Scientist: A tyrosine on a strand, among leucines and phenylalanines, marks this site on a DNA polymerase III beta sliding clamp central domain-containing protein from Enterococcaceae.

The target reads: MTQQIKGIKNLNKHLKRAASNFDSRPILKCVHYGTDGSISVTDSHRMLLIKQFHTLEKEFNQDLTTMQIVEGVYPDVSRFIPSDFGTEITISLSVLIRIMKALGTKANEIVQWELLENKIIFRNQSDKMYYGEPIEISANANIIGEKFTICFSAKYIKECCEFFMDAKERYAVDNVTVKMASPIRPAVFTIDESKYSYLVTPVRTSIRTF

The starting minibinder reads: MSKEKIKELEKVTEEAIKISAEINGKPDVKDVSMYVFIWALQKGESVKETQEMLDYMKKFYKKVADKYQ

Predicted complex (target, then binder):
Amino acid sequence: MTQQIKGIKNLNKHLKRAASNFDSRPILKCVHYGTDGSISVTDSHRMLLIKQFHTLEKEFNQDLTTMQIVEGVYPDVSRFIPSDFGTEITISLSVLIRIMKALGTKANEIVQWELLENKIIFRNQSDKMYYGEPIEISANANIIGEKFTICFSAKYIKECCEFFMDAKERYAVDNVTVKMASPIRPAVFTIDESKYSYLVTPVRTSIRTF
Amino acid sequence: MSKEKIKELEKVTEEAIKISAEINGKPDVKDVSMYVFIWALQKGESVKETQEMLDYMKKFYKKVADKYQ
């Protein structure tokens, strides 16, 4: 039995979540099998890359619903991964998912992350017409490098964390590493750089800085 | 598709069903399809044959997956 078959709990579910549901770009409904042994999916807002997944020498696209081969050019997802990260965060996976669930609402899924010396303050401003204080939750984190404020969709971060909860081995430490280049460039989440990259684009906001 | 390929496809599919059941608590045909897809791409002589293998895998899955619930 190959290493690929002993893979990840709910793998198809996680890939479909990160793929597009829209018919306007049907190739994005697929998982892409790369020549480097990887698989990847993207919807233009987040990307899931799993390395060392297969040993094929060709590229293929597979529709995640029909499981059929689809011809077409899949976007080159590697060019979206920054090569120059100035910030590295280590934080509890279970804490992060709970905070995203608590602060992400249907009215406003955007959660601000304020990076500090040894913690992150998470904020949700629920309505642009409100005068009240934003809801804040803080968590301990190890943060190396430049500190700034960055905004994400709580939904994408929650789904990212759920993937890593299923992908981690039974005895793995409950931490996730987040690499960032700037507040406007994608962040890369992983529990193992040799195997997994979950990329999430930040939400640009010009309205509020706390 | 040769009789030898069919026998091997059934073996690989049943192994994938067992693993899917262990990982997920019950077998999931779409996860099984992804794992068998890699094997089918290696063994198929054409895209058409690879698709025939996956179609056969889905039929075989229906016959045997109940054993692993």

Colleague: Every structure and binding outcome we discuss is computed, not measured.

Scientist: With serine in place of Asn24, in the binder's first helix, is the variant predicted to bind better?

Colleague: No, predicted comparable. Asparagine hydrogen-bonds to the backbone of target Asn10, while serine only grazes Lys9 and Asn10. That bond seems dispensable. The starting design remains the incumbent, the one we build on.

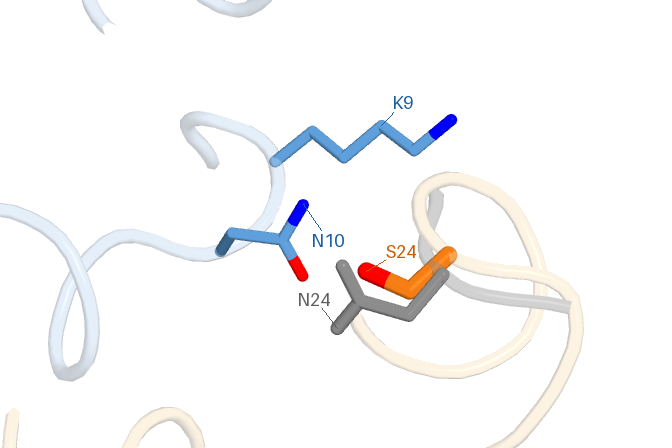
Serine (orange) in place of Asn24 (gray), beside target Lys9 and Asn10 (blue). In every panel, a dashed line is a polar contact in that particular model; the text follows the consensus of the predictions, so the two can differ.

Scientist: Is glutamate in place of Tyr35, in the second helix, expected to enhance or reduce affinity?

Colleague: Expected to do neither, so tyrosine stays. Its packing against target Ile5, Leu11 and Phe53 gives way to hydrogen bonds with the backbone of Gln4 and Ile5, perhaps an even trade.

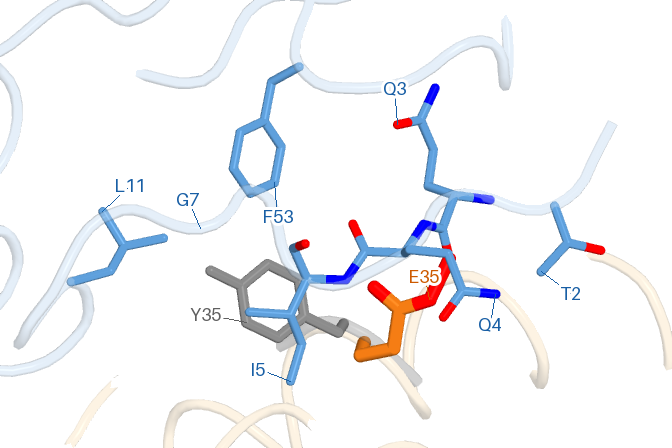
Glutamate in place of Tyr35, with target Gln4, Ile5, Leu11 and Phe53.

Scientist: Is the interaction likely to be reinforced by glycine in place of Glu15, in the first helix?

Colleague: No, likely left as is. Neither residue keeps contact with the target, and binder Tyr35 loses its packing against target Leu11 and Phe53 at no evident cost.

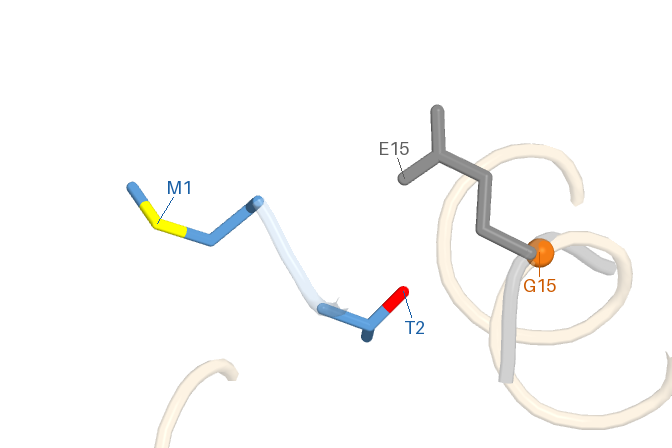
Glycine in place of Glu15, with target Met1 and Thr2.

Scientist: Does predicted binding survive phenylalanine in place of Glu15?

Colleague: Yes, intact but no better, so glutamate stays. The ring reaches target Ile5, while binder Gln51 loses its hydrogen bond to target Gln68, possibly cancelling any gain.

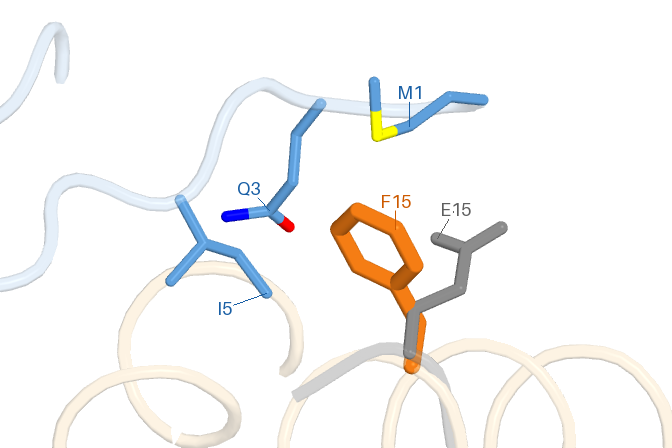
Phenylalanine in place of Glu15, with target Met1, Gln3 and Ile5.

Scientist: Does tryptophan in place of Met34, in the second helix, make the binder less effective?

Colleague: Yes, far less effective in the prediction. Methionine nestles against target Leu11, Asn12, Leu15 and Met67; with tryptophan, the binder cannot be placed reliably. The rigid rings are probably too bulky for a space that suits a flexible chain.

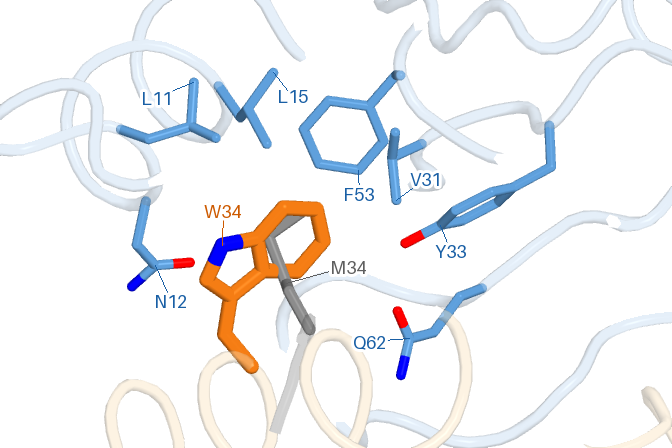
Tryptophan in place of Met34, with target Leu11, Asn12, Leu15 and Tyr33.

Scientist: Is the variant with leucine in place of Tyr35 predicted to be the better binder?

Colleague: Yes, predicted far better, and it becomes the incumbent. Leucine keeps only the contact with target Ile5, but its neighbours adjust. Binder Asp31 now meets Ile5 and hydrogen-bonds to the side chain of target Asn12 instead of its backbone. Binder Lys30 bonds to the backbone of target Leu64 and leaves the like charge of target Lys16. A compact hydrophobic residue may let the helix settle better.

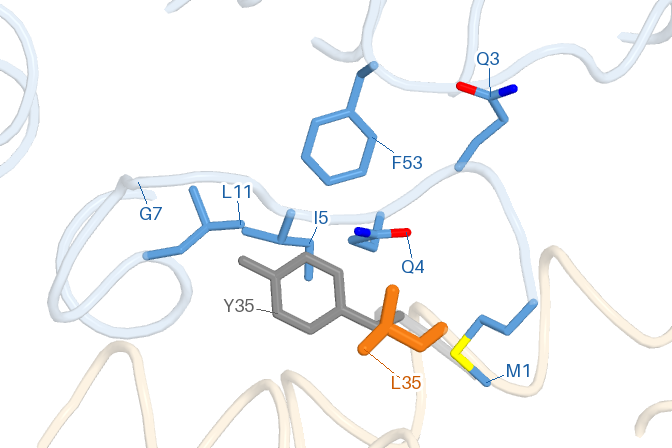
Leucine in place of Tyr35, with target Gln4, Ile5, Leu11 and Phe53.

Scientist: Is asparagine in place of Gln51, in the third helix, expected to raise or lower affinity?

Colleague: Expected to lower it sharply. Glutamine hydrogen-bonds to target Gln68 and rests against Ile69. Asparagine still reaches both, but its bonds involve backbone atoms and it no longer packs against Ile69. The longer reach may matter.

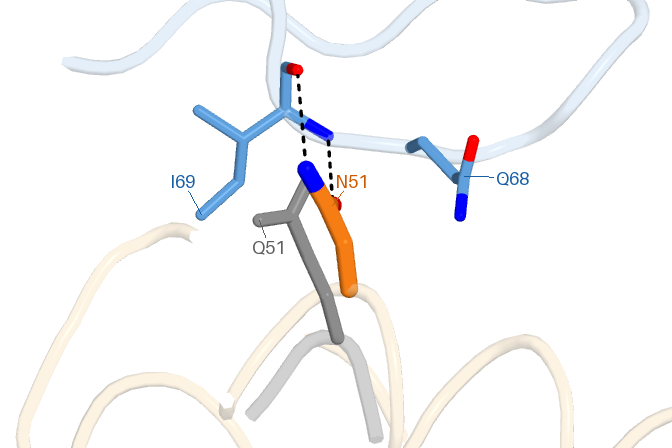
Asparagine in place of Gln51, with target Gln68 and Ile69.

Scientist: Is tryptophan in place of Val47, also in the third helix, likely to reinforce the interaction?

Colleague: No, it likely undermines it severely. Valine lies against target Ile69, whereas the variant has no dependable bound arrangement. I suspect there is too little room.

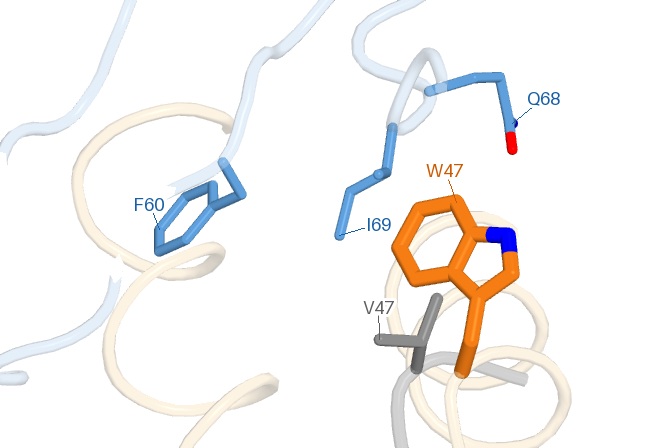
Tryptophan in place of Val47, with target Phe60, Gln68 and Ile69.

Scientist: Does binding stay intact with phenylalanine in place of Leu41, in the second helix?

Colleague: No, it is predicted to weaken. Both residues touch target Leu56 and Phe60, though binder Phe37 loses contact with target Gln62. The contacts do not clearly explain the decline.

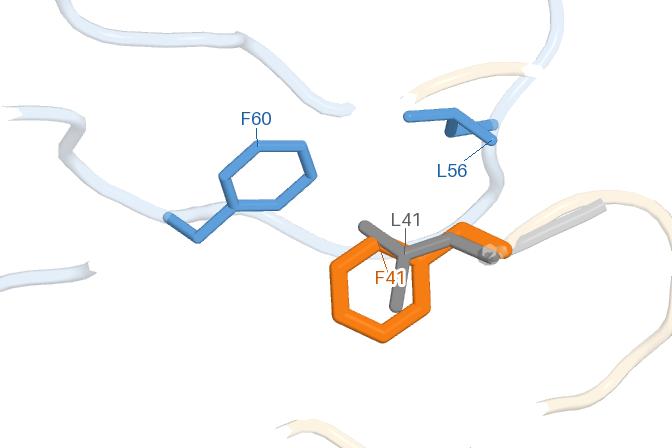
Phenylalanine in place of Leu41, with target Leu56 and Phe60.

Scientist: Does arginine in place of Asp28, in a loop, render the binder less effective?

Colleague: Yes, predicted much less effective. Aspartate merely brushes target Asn12, yet with arginine the binding position becomes uncertain. Added positive charge may be unwelcome near this lysine-rich part of the target, but no contact establishes that.

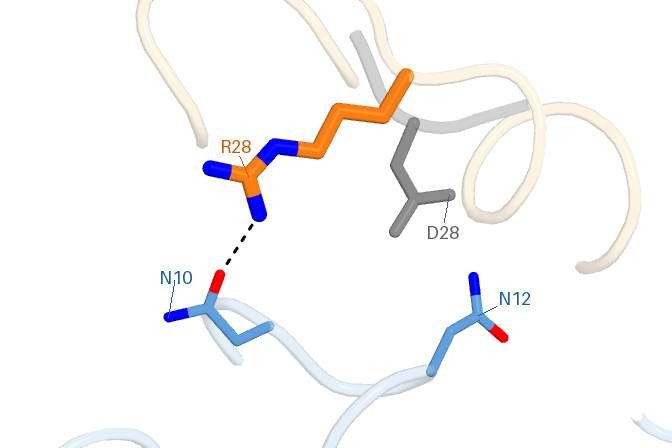
Arginine in place of Asp28, with target Asn10 and Asn12.

Scientist: Is asparagine in place of Leu35 predicted to give a better binder?

Colleague: No, predicted far worse. Asparagine still touches target Ile5, but the contacts that binder Lys30 and Asp31 gain with leucine disappear. Since the two side chains are similar in size, leucine's nonpolar character seems important.

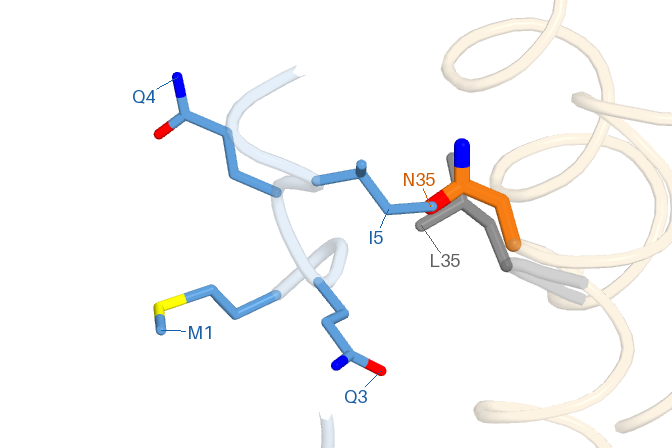
Asparagine in place of Leu35, with target Gln4 and Ile5.

Scientist: Is lysine in place of Ile38, in the second helix, expected to be affinity-enhancing or affinity-reducing?

Colleague: Expected to be strongly reducing. Isoleucine sits against the target's Tyr33, the tyrosine you mention, along with Phe53, His54 and Leu56. Lysine yields no convincing complex, plausibly because burying a charge there is costly.

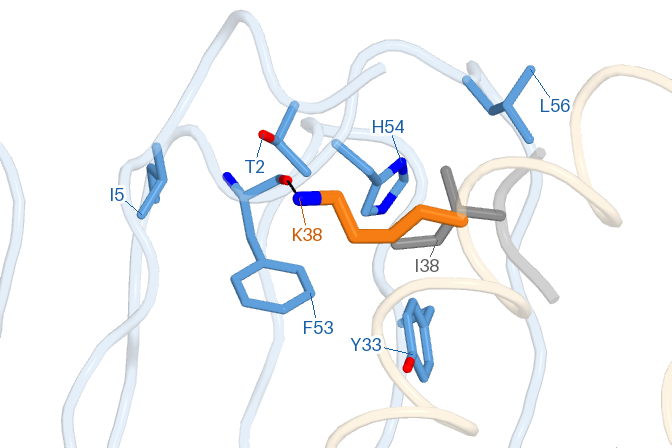
Lysine in place of Ile38, with target Tyr33, Phe53, His54 and Leu56.

Scientist: Is the interaction likely to be strengthened by glutamate in place of Ile38?

Colleague: No, likely much undermined. Glutamate hydrogen-bonds to target Thr55 and keeps His54 and Leu56, but loses Tyr33 and Phe53. Polar bonds apparently cannot replace packing against those rings.

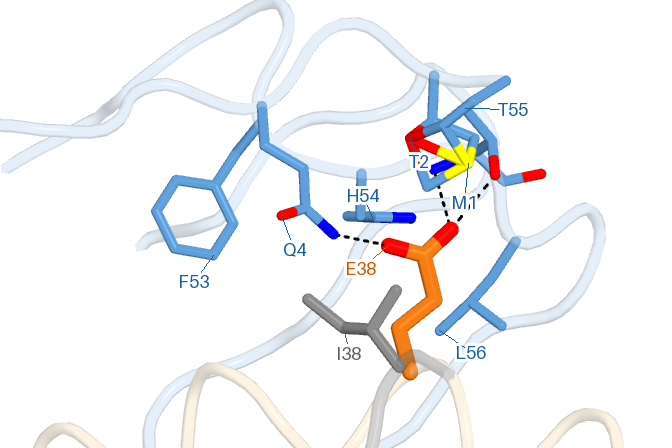
Glutamate in place of Ile38, with target Phe53, His54, Thr55 and Leu56.

Scientist: Does binding survive alanine in place of Phe37, in the second helix?

Colleague: Yes, and it is predicted to improve, so this variant, which retains Leu35, becomes the incumbent. Phenylalanine touches target Tyr33, Phe60, Gln62 and Ile69; alanine keeps only Phe60. However, binder Met34 gains target Tyr33, while binder Ile23 and Leu35 gain target Ile5 and Thr2 respectively. Removing the ring may let the surrounding surfaces fit more closely.

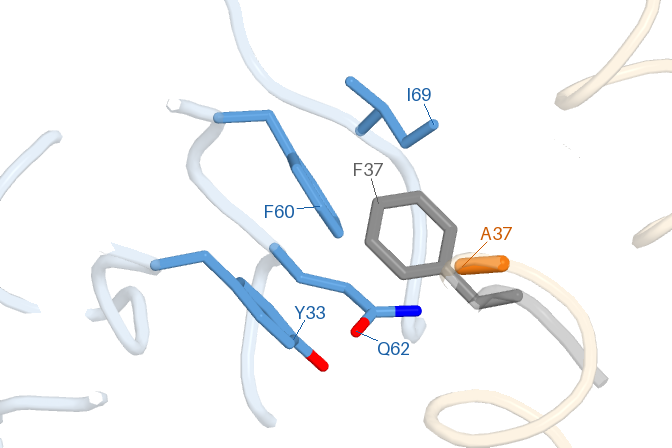
Alanine in place of Phe37, with target Tyr33, Phe60, Gln62 and Ile69.

Scientist: Does methionine in place of Ile38 leave the binder less effective?

Colleague: No, predicted about equally effective, so isoleucine stays. Methionine keeps target Tyr33 and Phe53 and exchanges His54 for Leu56. This suggests that hydrophobicity matters more here than exact shape.

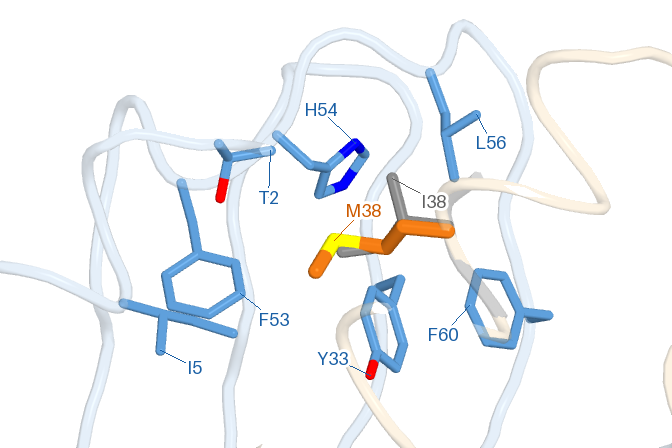
Methionine in place of Ile38, with target Tyr33, Phe53, His54 and Leu56.

Scientist: Which design comes out best overall?

Colleague: The one with leucine in place of Tyr35 and alanine in place of Phe37. It is predicted to bind far better than the starting design, with a confidently modelled interface.

Its sequence is: MSKEKIKELEKVTEEAIKISAEINGKPDVKDVSMLVAIWALQKGESVKETQEMLDYMKKFYKKVADKYQ

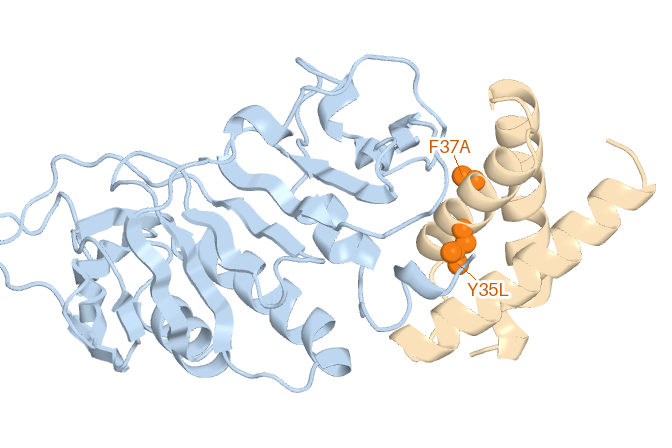
The final complex, with the target pale blue, the binder pale orange, and binder Leu35 and Ala37 as orange spheres.

Scientist: So what does this target want from a binder?

Colleague: The predictions favor a second helix with a hydrophobic face of modest bulk. That means flexible methionine at 34 against target Leu15, Tyr33 and Phe53, leucine at 35 against target Ile5, and small alanine at 37. They favor isoleucine or methionine at 38 against the target's aromatic rings, and leucine at 41 against target Leu56 and Phe60. On the third helix, they favor compact valine at 47 beside target Ile69, and glutamine at 51 reaching target Gln68.

Binder positions 15 and 24 appear tolerant of the mutations tried. The predictions argue against large aromatics at 34, 37, 41 and 47, either charge at 38, asparagine at 35 or 51, and arginine at 28.